# Designing a minibinder against methylglyoxal synthase

The target is methylglyoxal synthase from Treponema socranskii.

Target sequence: MRRKLRIALVAHDNRKADIVDWALNNAEMLSQHRLFGTGTTGTLVRESFMKRGIASDITCMHSGPMGGDAEIAALVVRKEIDFAVFFIDDLNPQPHEADIQMLLRQCRIHNIPIACNRYSADLMITSSLWDDAGYVPKDPIYAPFDRKAFEESLKVKE

Starting binder: PSKSKRLAYLALRLFDEALERHKDDPDKIKAANQFMVRFFEVFKKSLALGNKSPALLMQLMEISMESIIRMGGTIEEARQAVRDALN

Modelled complex:
């Protein structure tokens, strides 16, 4: 059984042409899912699909510099994103580096697959797990919260 | 009290609120526990440094914001709650 996914599309400025090309090459599959993009990336993908006559369900957040990465991270925290594709430019400094690192961290914490380059994205979308409604990823296993120890730690002299 | 301890009191208050508001939502109760476990691990490191590490303080702030967002808060509500706790 296949399910409709919620997919985040994010790319640094110098990677936007690559993620748009990737999306177009996979448009038939992506058009079956809900897409969330930062403002510029989302808009470019939407416009590219429109030029090809492909219907899309894409929500465009603010641009990355205007807080779009944080908006995507919030969706991840709320468990409203199933997969993320974030084409990263490690060759150039980014003015909103903290938001970028937060998004990456949230995906890891919440066990959300994230592809940071094109080959990884290709592997993800060809997996039999990609849209398998019968697959439930195991949550990360953590020790239980020890409230008593926490309250004792508040008494420690600073 | 230090900023790290102020966030620890906020974290415990947020935890108790989450347990009460979402007692019938196992996923949110599990998330609340996980946020406290993560918070406590960072807080223990912060205590070991006398609560004087800006990097660990930032991590505590981030975990607190994540918890508020996971429980239904907006990004701005999360930022404000952390600012209020530190003032």
């Amino acid at each position: 059984m296949r399910r409709k996914l919620r997919i985040a599309l994010v790319a640094h400025d110098n990677r936007k042409a690559d993620i748009v090309d990737w999306a177009l090459n996979n448009a038939e599959m992506l058009s079956q899912h809900r897409l969330f993009g930062t403002g510029t990336t989302g808009t470019l993908v939407r416009e590219s699909f429109m030029k090809r006559g492909i219907a899309s369900d894409i929500t465009c957040m603010h641009s990355g510099p205007m807080g779009g990465d944080a908006e995507i991270a919030a969706l991840v925290v709320r468990k409203e994103i199933d997969f993320a594709v974030f084409f990263i430019d490690d060759l150039n400094p980014q003015p909103h580096e903290a938001d970028i690192q937060m998004l990456l961290r949230q995906c890891r914490i919440h066990n959300i697959p994230i592809a940071c380059n094109r080959y990884s994205a290709d592997l993800m979308i060809t997996s039999s797990l990609w849209d398998d409604a019968g697959y439930v990823p195991k949550d990360p296993i953590y020790a239980p919260f020890d409230r008593k120890a926490f309250e004792e730690s508040l008494k420690v002299k600073e | 009290p230090s900023k790290s301890k102020r966030l620890a009191y906020l974290a415990l208050r947020l935890f108790d609120e989450a347990l009460e508001r979402h007692k019938d939502d196992p996923d949110k109760i599990k998330a609340a526990n996980q946020f406290m476990v993560r918070f406590f691990e960072v807080f223990k490191k912060s205590l070991a440094l006398g609560n004087k590490s800006p990097a660990l303080l930032m991590q505590l702030m981030e975990i607190s914001m994540e918890s508020i967002i996971r429980m239904g808060g907006t990004i701005e509500e999360a930022r404000q709650a952390v600012r209020d706790a530190l003032n």

All structures and effects on binding here are computed predictions, not measurements.

## Helix 2 and its flanking helices

Problem 1. Binder V37, in helix 2, rests on target F145, while Q59, in helix 3, has no steady partner. What does V37T+Q59R do?

Solution. The candidate is a better predicted binder and becomes the incumbent, the design on which further changes are made. T37 hydrogen-bonds to the backbone of target loop residues A143 and F145, and R59 lies against target R105 despite their like charges. Satisfying that backbone may help, but neither change is tested alone.

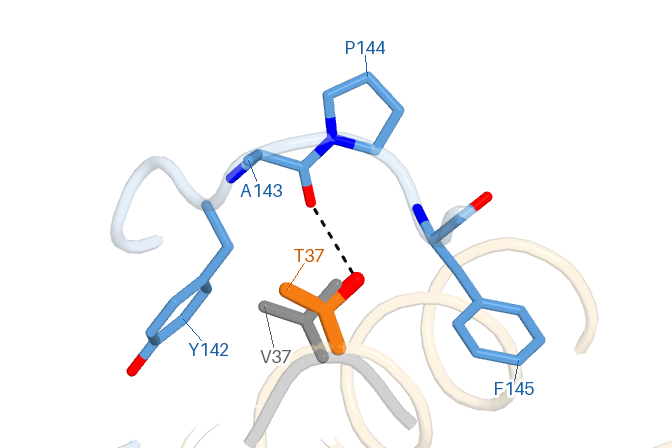
V37T beside target Y142 to F145, with the old side chain gray, the new one orange and target residues blue. Here and below, any dashes link polar atoms that lie close in one sampled model; only those that persist from model to model count as bonds in the text.

Problem 2. Along binder helix 2, T37 bonds to the target loop, R38 touches target I109 and L47 touches target S153. How does T37I+R38I+L47Y fare?

Solution. The predicted loss is large. No reliable pose emerges, so removal of the T37 hydroxyl is only one possible cause.

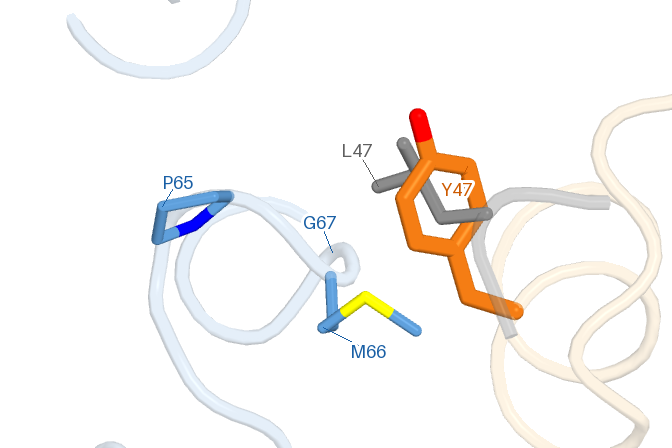
L47Y near target P65, M66 and G67, with the old binder laid onto the new pose.

Problem 3. In binder helix 1, A8 grazes target F150 and L154, and L12 meets F150. Binder I69, in helix 3, sits against target A74, V77 and R78. What follows from A8W+L12N+I69Y?

Solution. This is a far poorer predicted binder, with no dependable placement. The added rings may crowd the interface, and polar asparagine may suit F150 badly.

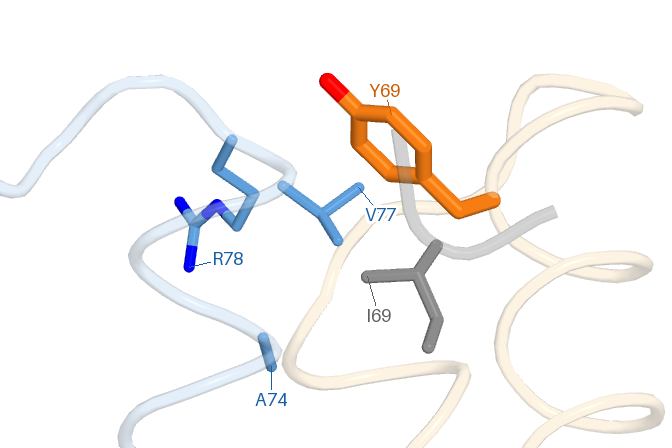
I69Y with target A74, V77 and R78.

## The edges of the interface

Problem 4. Binder K5, in helix 1, bonds to the backbone of target L154 and V156 and forms a salt bridge with E158. Binder K30, in helix 2, pairs with target D139, and binder I75, in helix 4, touches target E71 and A74. What about K5H+K30H+I75F?

Solution. It is expected to reduce affinity. H5 keeps the backbone bonds, but both salt bridges vanish and F75 shifts to target A70. Binder S2 and N51 also release E158. Histidine, being mostly neutral, probably serves these acidic partners less well than lysine.

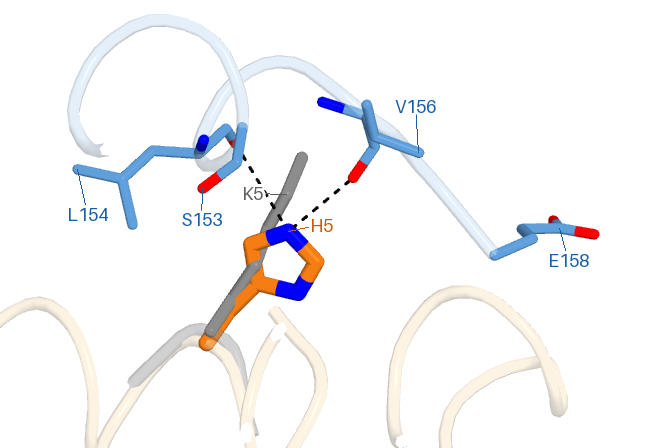
K5H with target S153, L154, V156 and E158.

## The target's F145 loop and R105 helix

Problem 5. Binder T37 bonds to the target loop backbone, and binder R59 leans on target R105. How does T37M+R59Q compare?

Solution. Predicted binding is about level, and the incumbent stays. M37 lies against target A143 and F145, while Q59 has no lasting contact. Methionine's packing may replace threonine's hydrogen bonds, and R59 appears dispensable in this setting.

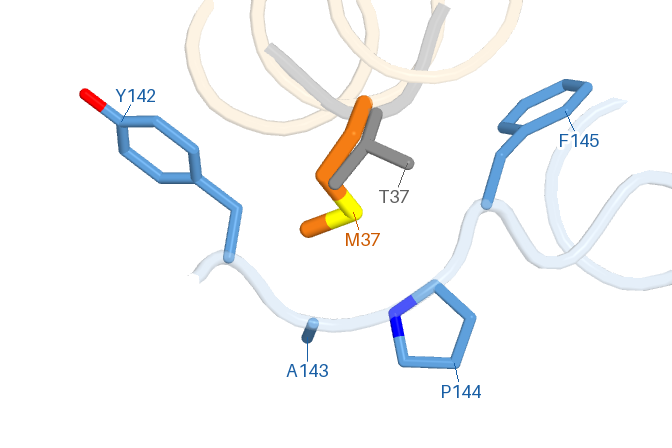
T37M with target Y142 to F145.

Problem 6. Binder F15, in helix 1, touches target F145, and binder loop residue N51 bonds to target E158. Binder E66, in helix 3, meets target V77 and bonds to Q106. What does F15Y+N51D+E66D bring?

Solution. Expected affinity hardly moves, so the changes are dropped. Y15 retains F145 and D66 still bonds to Q106, while D51 loses E158. The two conservative swaps may preserve what matters, though opposing effects could also cancel.

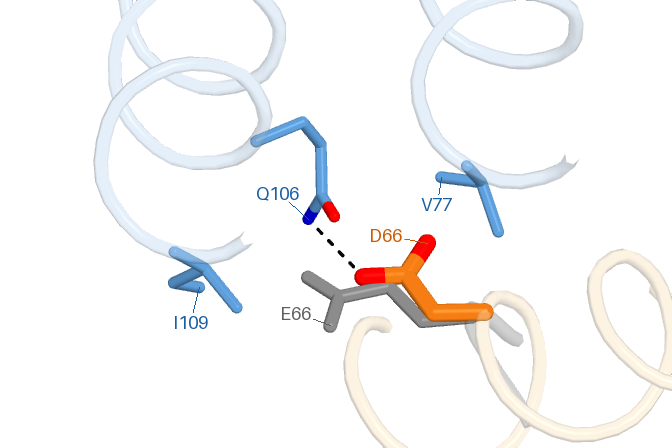
E66D with target V77, Q106 and I109.

Problem 7. Binder R59 lies against target R105, positive beside positive. What happens with R59E?

Solution. It is probably a poorer predicted binder. E59 forms no steady salt bridge, and binder T37 loses its backbone bonds. The reversal may disturb the fit: an opposite charge nearby does not guarantee pairing.

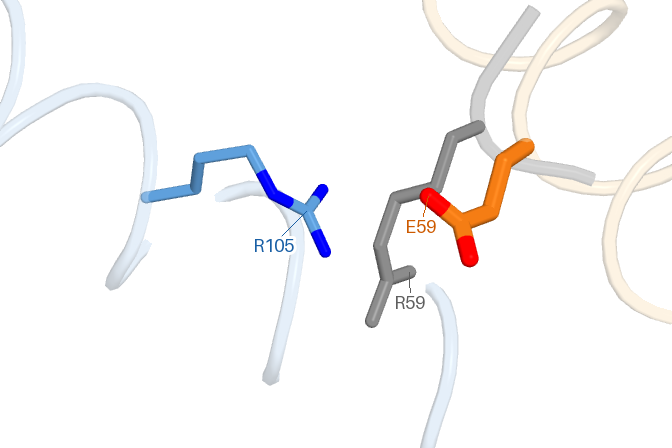
R59E with target R105.

Problem 8. Binder T37 bonds to the target loop, while binder R59 touches target R105 and binder E62 forms a salt bridge with it. How does T37D+R59Q+E62Q do?

Solution. A large predicted loss results, with no trustworthy pose. Q59 is tolerated in candidate 5, so suspicion falls on placing a charge against the loop or removing the salt bridge.

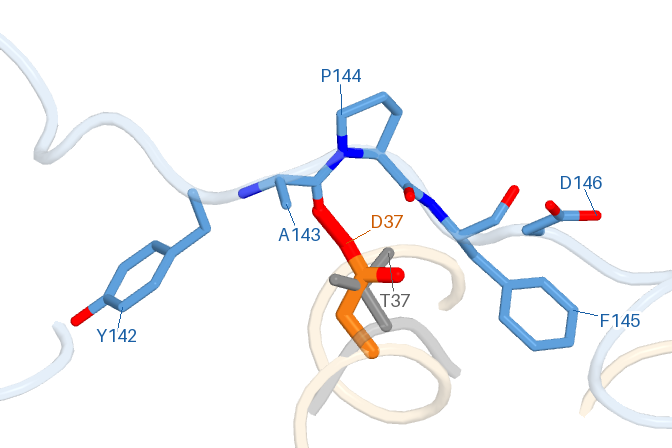
T37D with target Y142 to D146.

## Around target F150, Q106 and I109

Problem 9. Binder F40, in helix 2, contacts target F145, A149, F150 and S153. Binder F15 meets target F145, and binder E66 meets target V77 and Q106. What is the effect of F15Y+F40H+E66N?

Solution. The candidate is a far better predicted binder and takes over as incumbent. H40 stays against A149 and F150 and hydrogen-bonds to S153. Y15 and N66 keep their predecessors' partners, and binder E62 gains a bond to Q106. The new bonds or the neutral amide at 66 could be responsible, but no change is isolated.

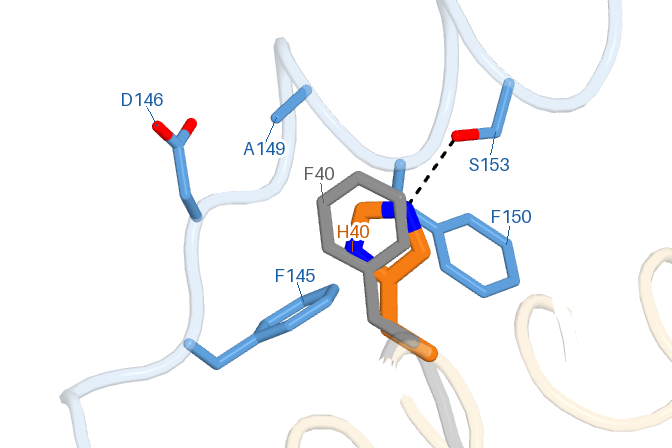
F40H with target F145, D146, A149, F150 and S153.

Problem 10. Binder K30 pairs with target D139, and binder R38 rests on target I109. Where does K30Y+R38V lead?

Solution. It is expected to reduce affinity sharply. Y30 trades the salt bridge for a bond to the backbone of target P140, and V38 loses contact. Long, positive side chains may be needed at one or both positions.

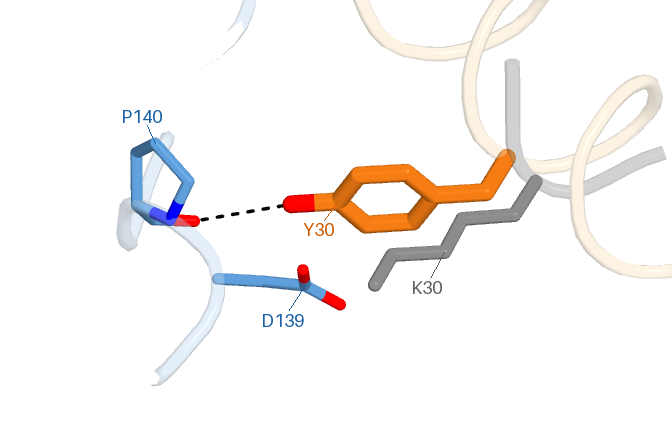
K30Y with target D139 and P140.

Problem 11. Binder H40 touches target A149 and F150 and bonds to S153. One turn along, binder F43 contacts target S153 and L154. What does H40F+F43L do?

Solution. Predicted binding is essentially unchanged, and the incumbent remains. F40 touches the same residues without the hydrogen bond, and L43 turns to F150. This suggests that the H40 bond alone does not explain candidate 9.

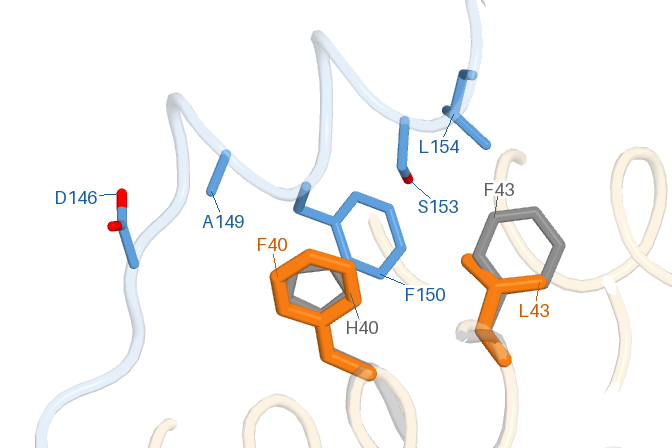
H40F+F43L with target D146, A149, F150, S153 and L154.

## A binder loop and helix 3

Problem 12. Binder D24 lies in a loop with no steady target partner. How does D24N compare?

Solution. It is a far poorer predicted binder. N24 has no partner either. Elsewhere, binder K5 loses its bond to target V156 but regains its salt bridge, among other shifts. The contacts do not explain so large an effect.

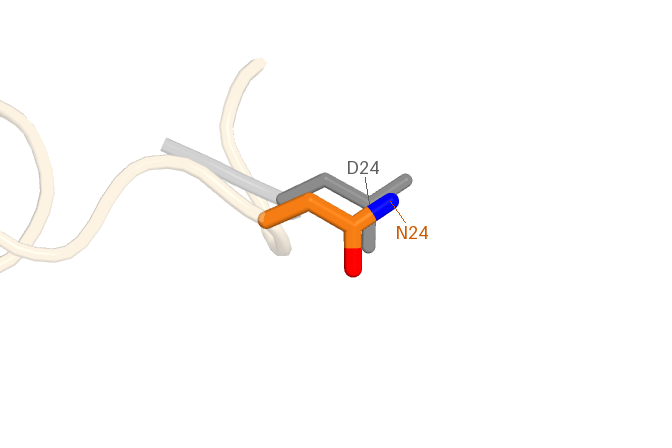
D24N, with no target residue near enough to draw.

Problem 13. In binder helix 3, S64 has no regular target contact, while N66 touches target V77 and bonds to Q106. What comes of S64T+N66D?

Solution. The pair brings a large predicted loss. D66 keeps both partners and T64 gains none, but binder E62 loses its bond to Q106. Since aspartate roughly matches glutamate in candidate 6, position 66 may prefer a neutral side chain, although branched T64 could also strain the helix.

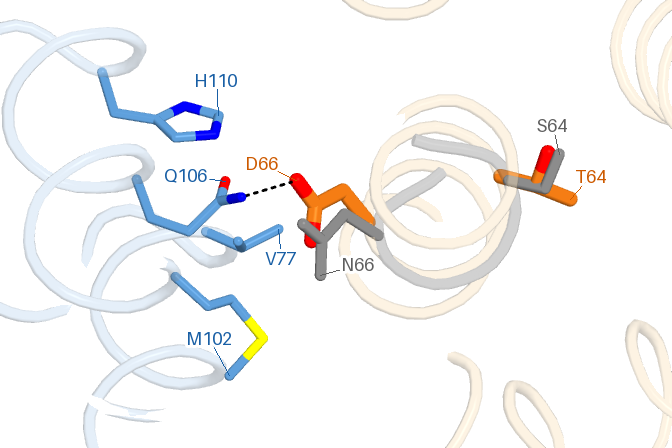
S64T+N66D with target V77, M102, Q106 and H110.

Problem 14. Binder T37 bonds to the target loop, L47 touches target S153 and V156, and binder I69 nestles against target A74, V77 and R78. What about T37F+L47Y+I69Y?

Solution. Expected affinity falls steeply, and the pose is uncertain. Three added rings may be too bulky. L47Y and I69Y each appear in an earlier large predicted loss, though never alone.

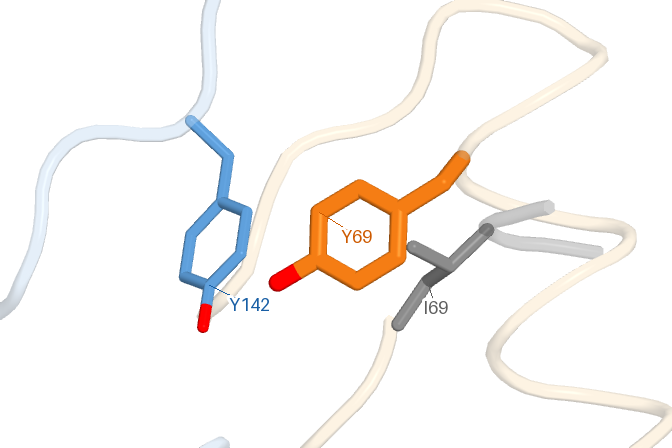
I69Y near target Y142, with the old binder laid onto the new pose.

## Around target L154

Problem 15. Binder K5 contacts target L154, V156 and E158. Binder H40 meets target A149, F150 and S153, and binder L47 meets target S153 and V156. How does K5Y+H40V+L47S fare?

Solution. The candidate is a much poorer predicted binder and cannot be placed reliably. Removing a positive charge while shrinking two packing side chains plausibly loosens this whole patch.

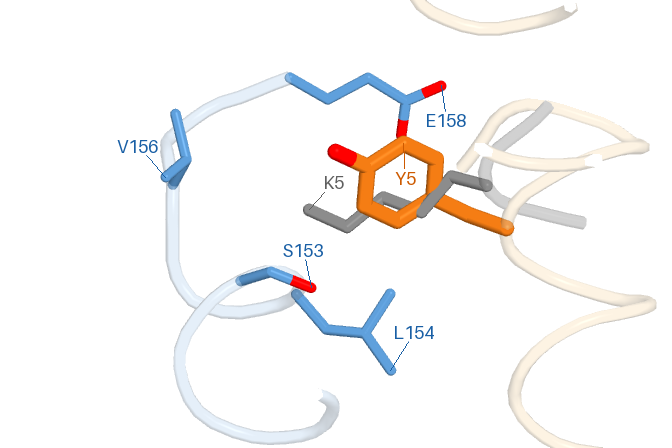
K5Y with target S153, L154, V156 and E158.

Problem 16. Binder Y9, in helix 1, lies against target L154. What does Y9R do?

Solution. The change is expected to enhance affinity and is kept. R9 only brushes L154, so direct contacts do not explain the predicted gain. Arginine might complement the target's nearby acidic residues or favor the binder's helix.

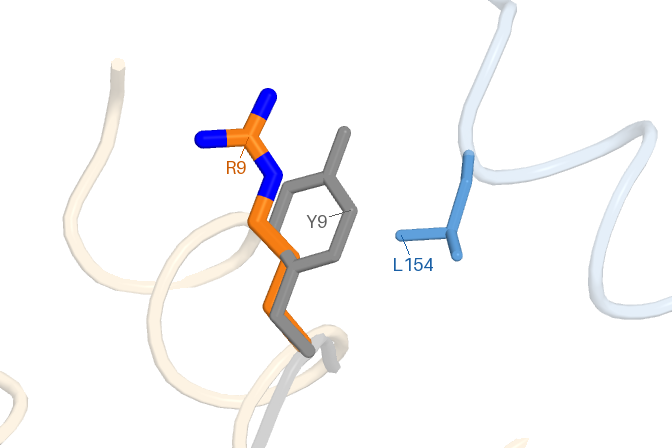
Y9R with target L154.

## The whole interface

Candidate 16 is the best design overall, carrying Y9R+F15Y+V37T+F40H+Q59R+E66N. It is a far better predicted binder than the start, with a confidently modelled interface.

Final binder: PSKSKRLARLALRLYDEALERHKDDPDKIKAANQFMTRFHEVFKKSLALGNKSPALLMRLMEISMNSIIRMGGTIEEARQAVRDALN

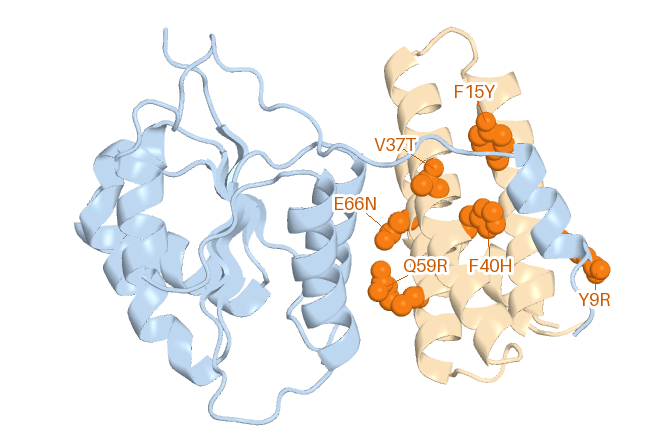
The final complex, with the target pale blue, the binder pale orange and side chains that differ from the start as orange spheres.

The predictions favor a largely nonpolar or aromatic face, at binder positions 12, 15, 36, 39, 40, 43 and 47, covering target F145, F150, S153 and L154. Threonine or methionine suits binder position 37 against the target loop, and binder I69 and I75 provide aliphatic packing around target A74. Neutral asparagine appears preferable to an acid at binder position 66, beside target V77.

Around these patches, the favored designs keep binder K5 and K30 facing target E158 and D139, binder D16 and E62 pairing with target R147 and R105, and binder R38 reaching target I109. The predictions argue against D24N and probably R59E. They also caution against large rings at binder positions 8, 37, 47 and 69 and aspartate at 37, although that evidence comes only from combined changes.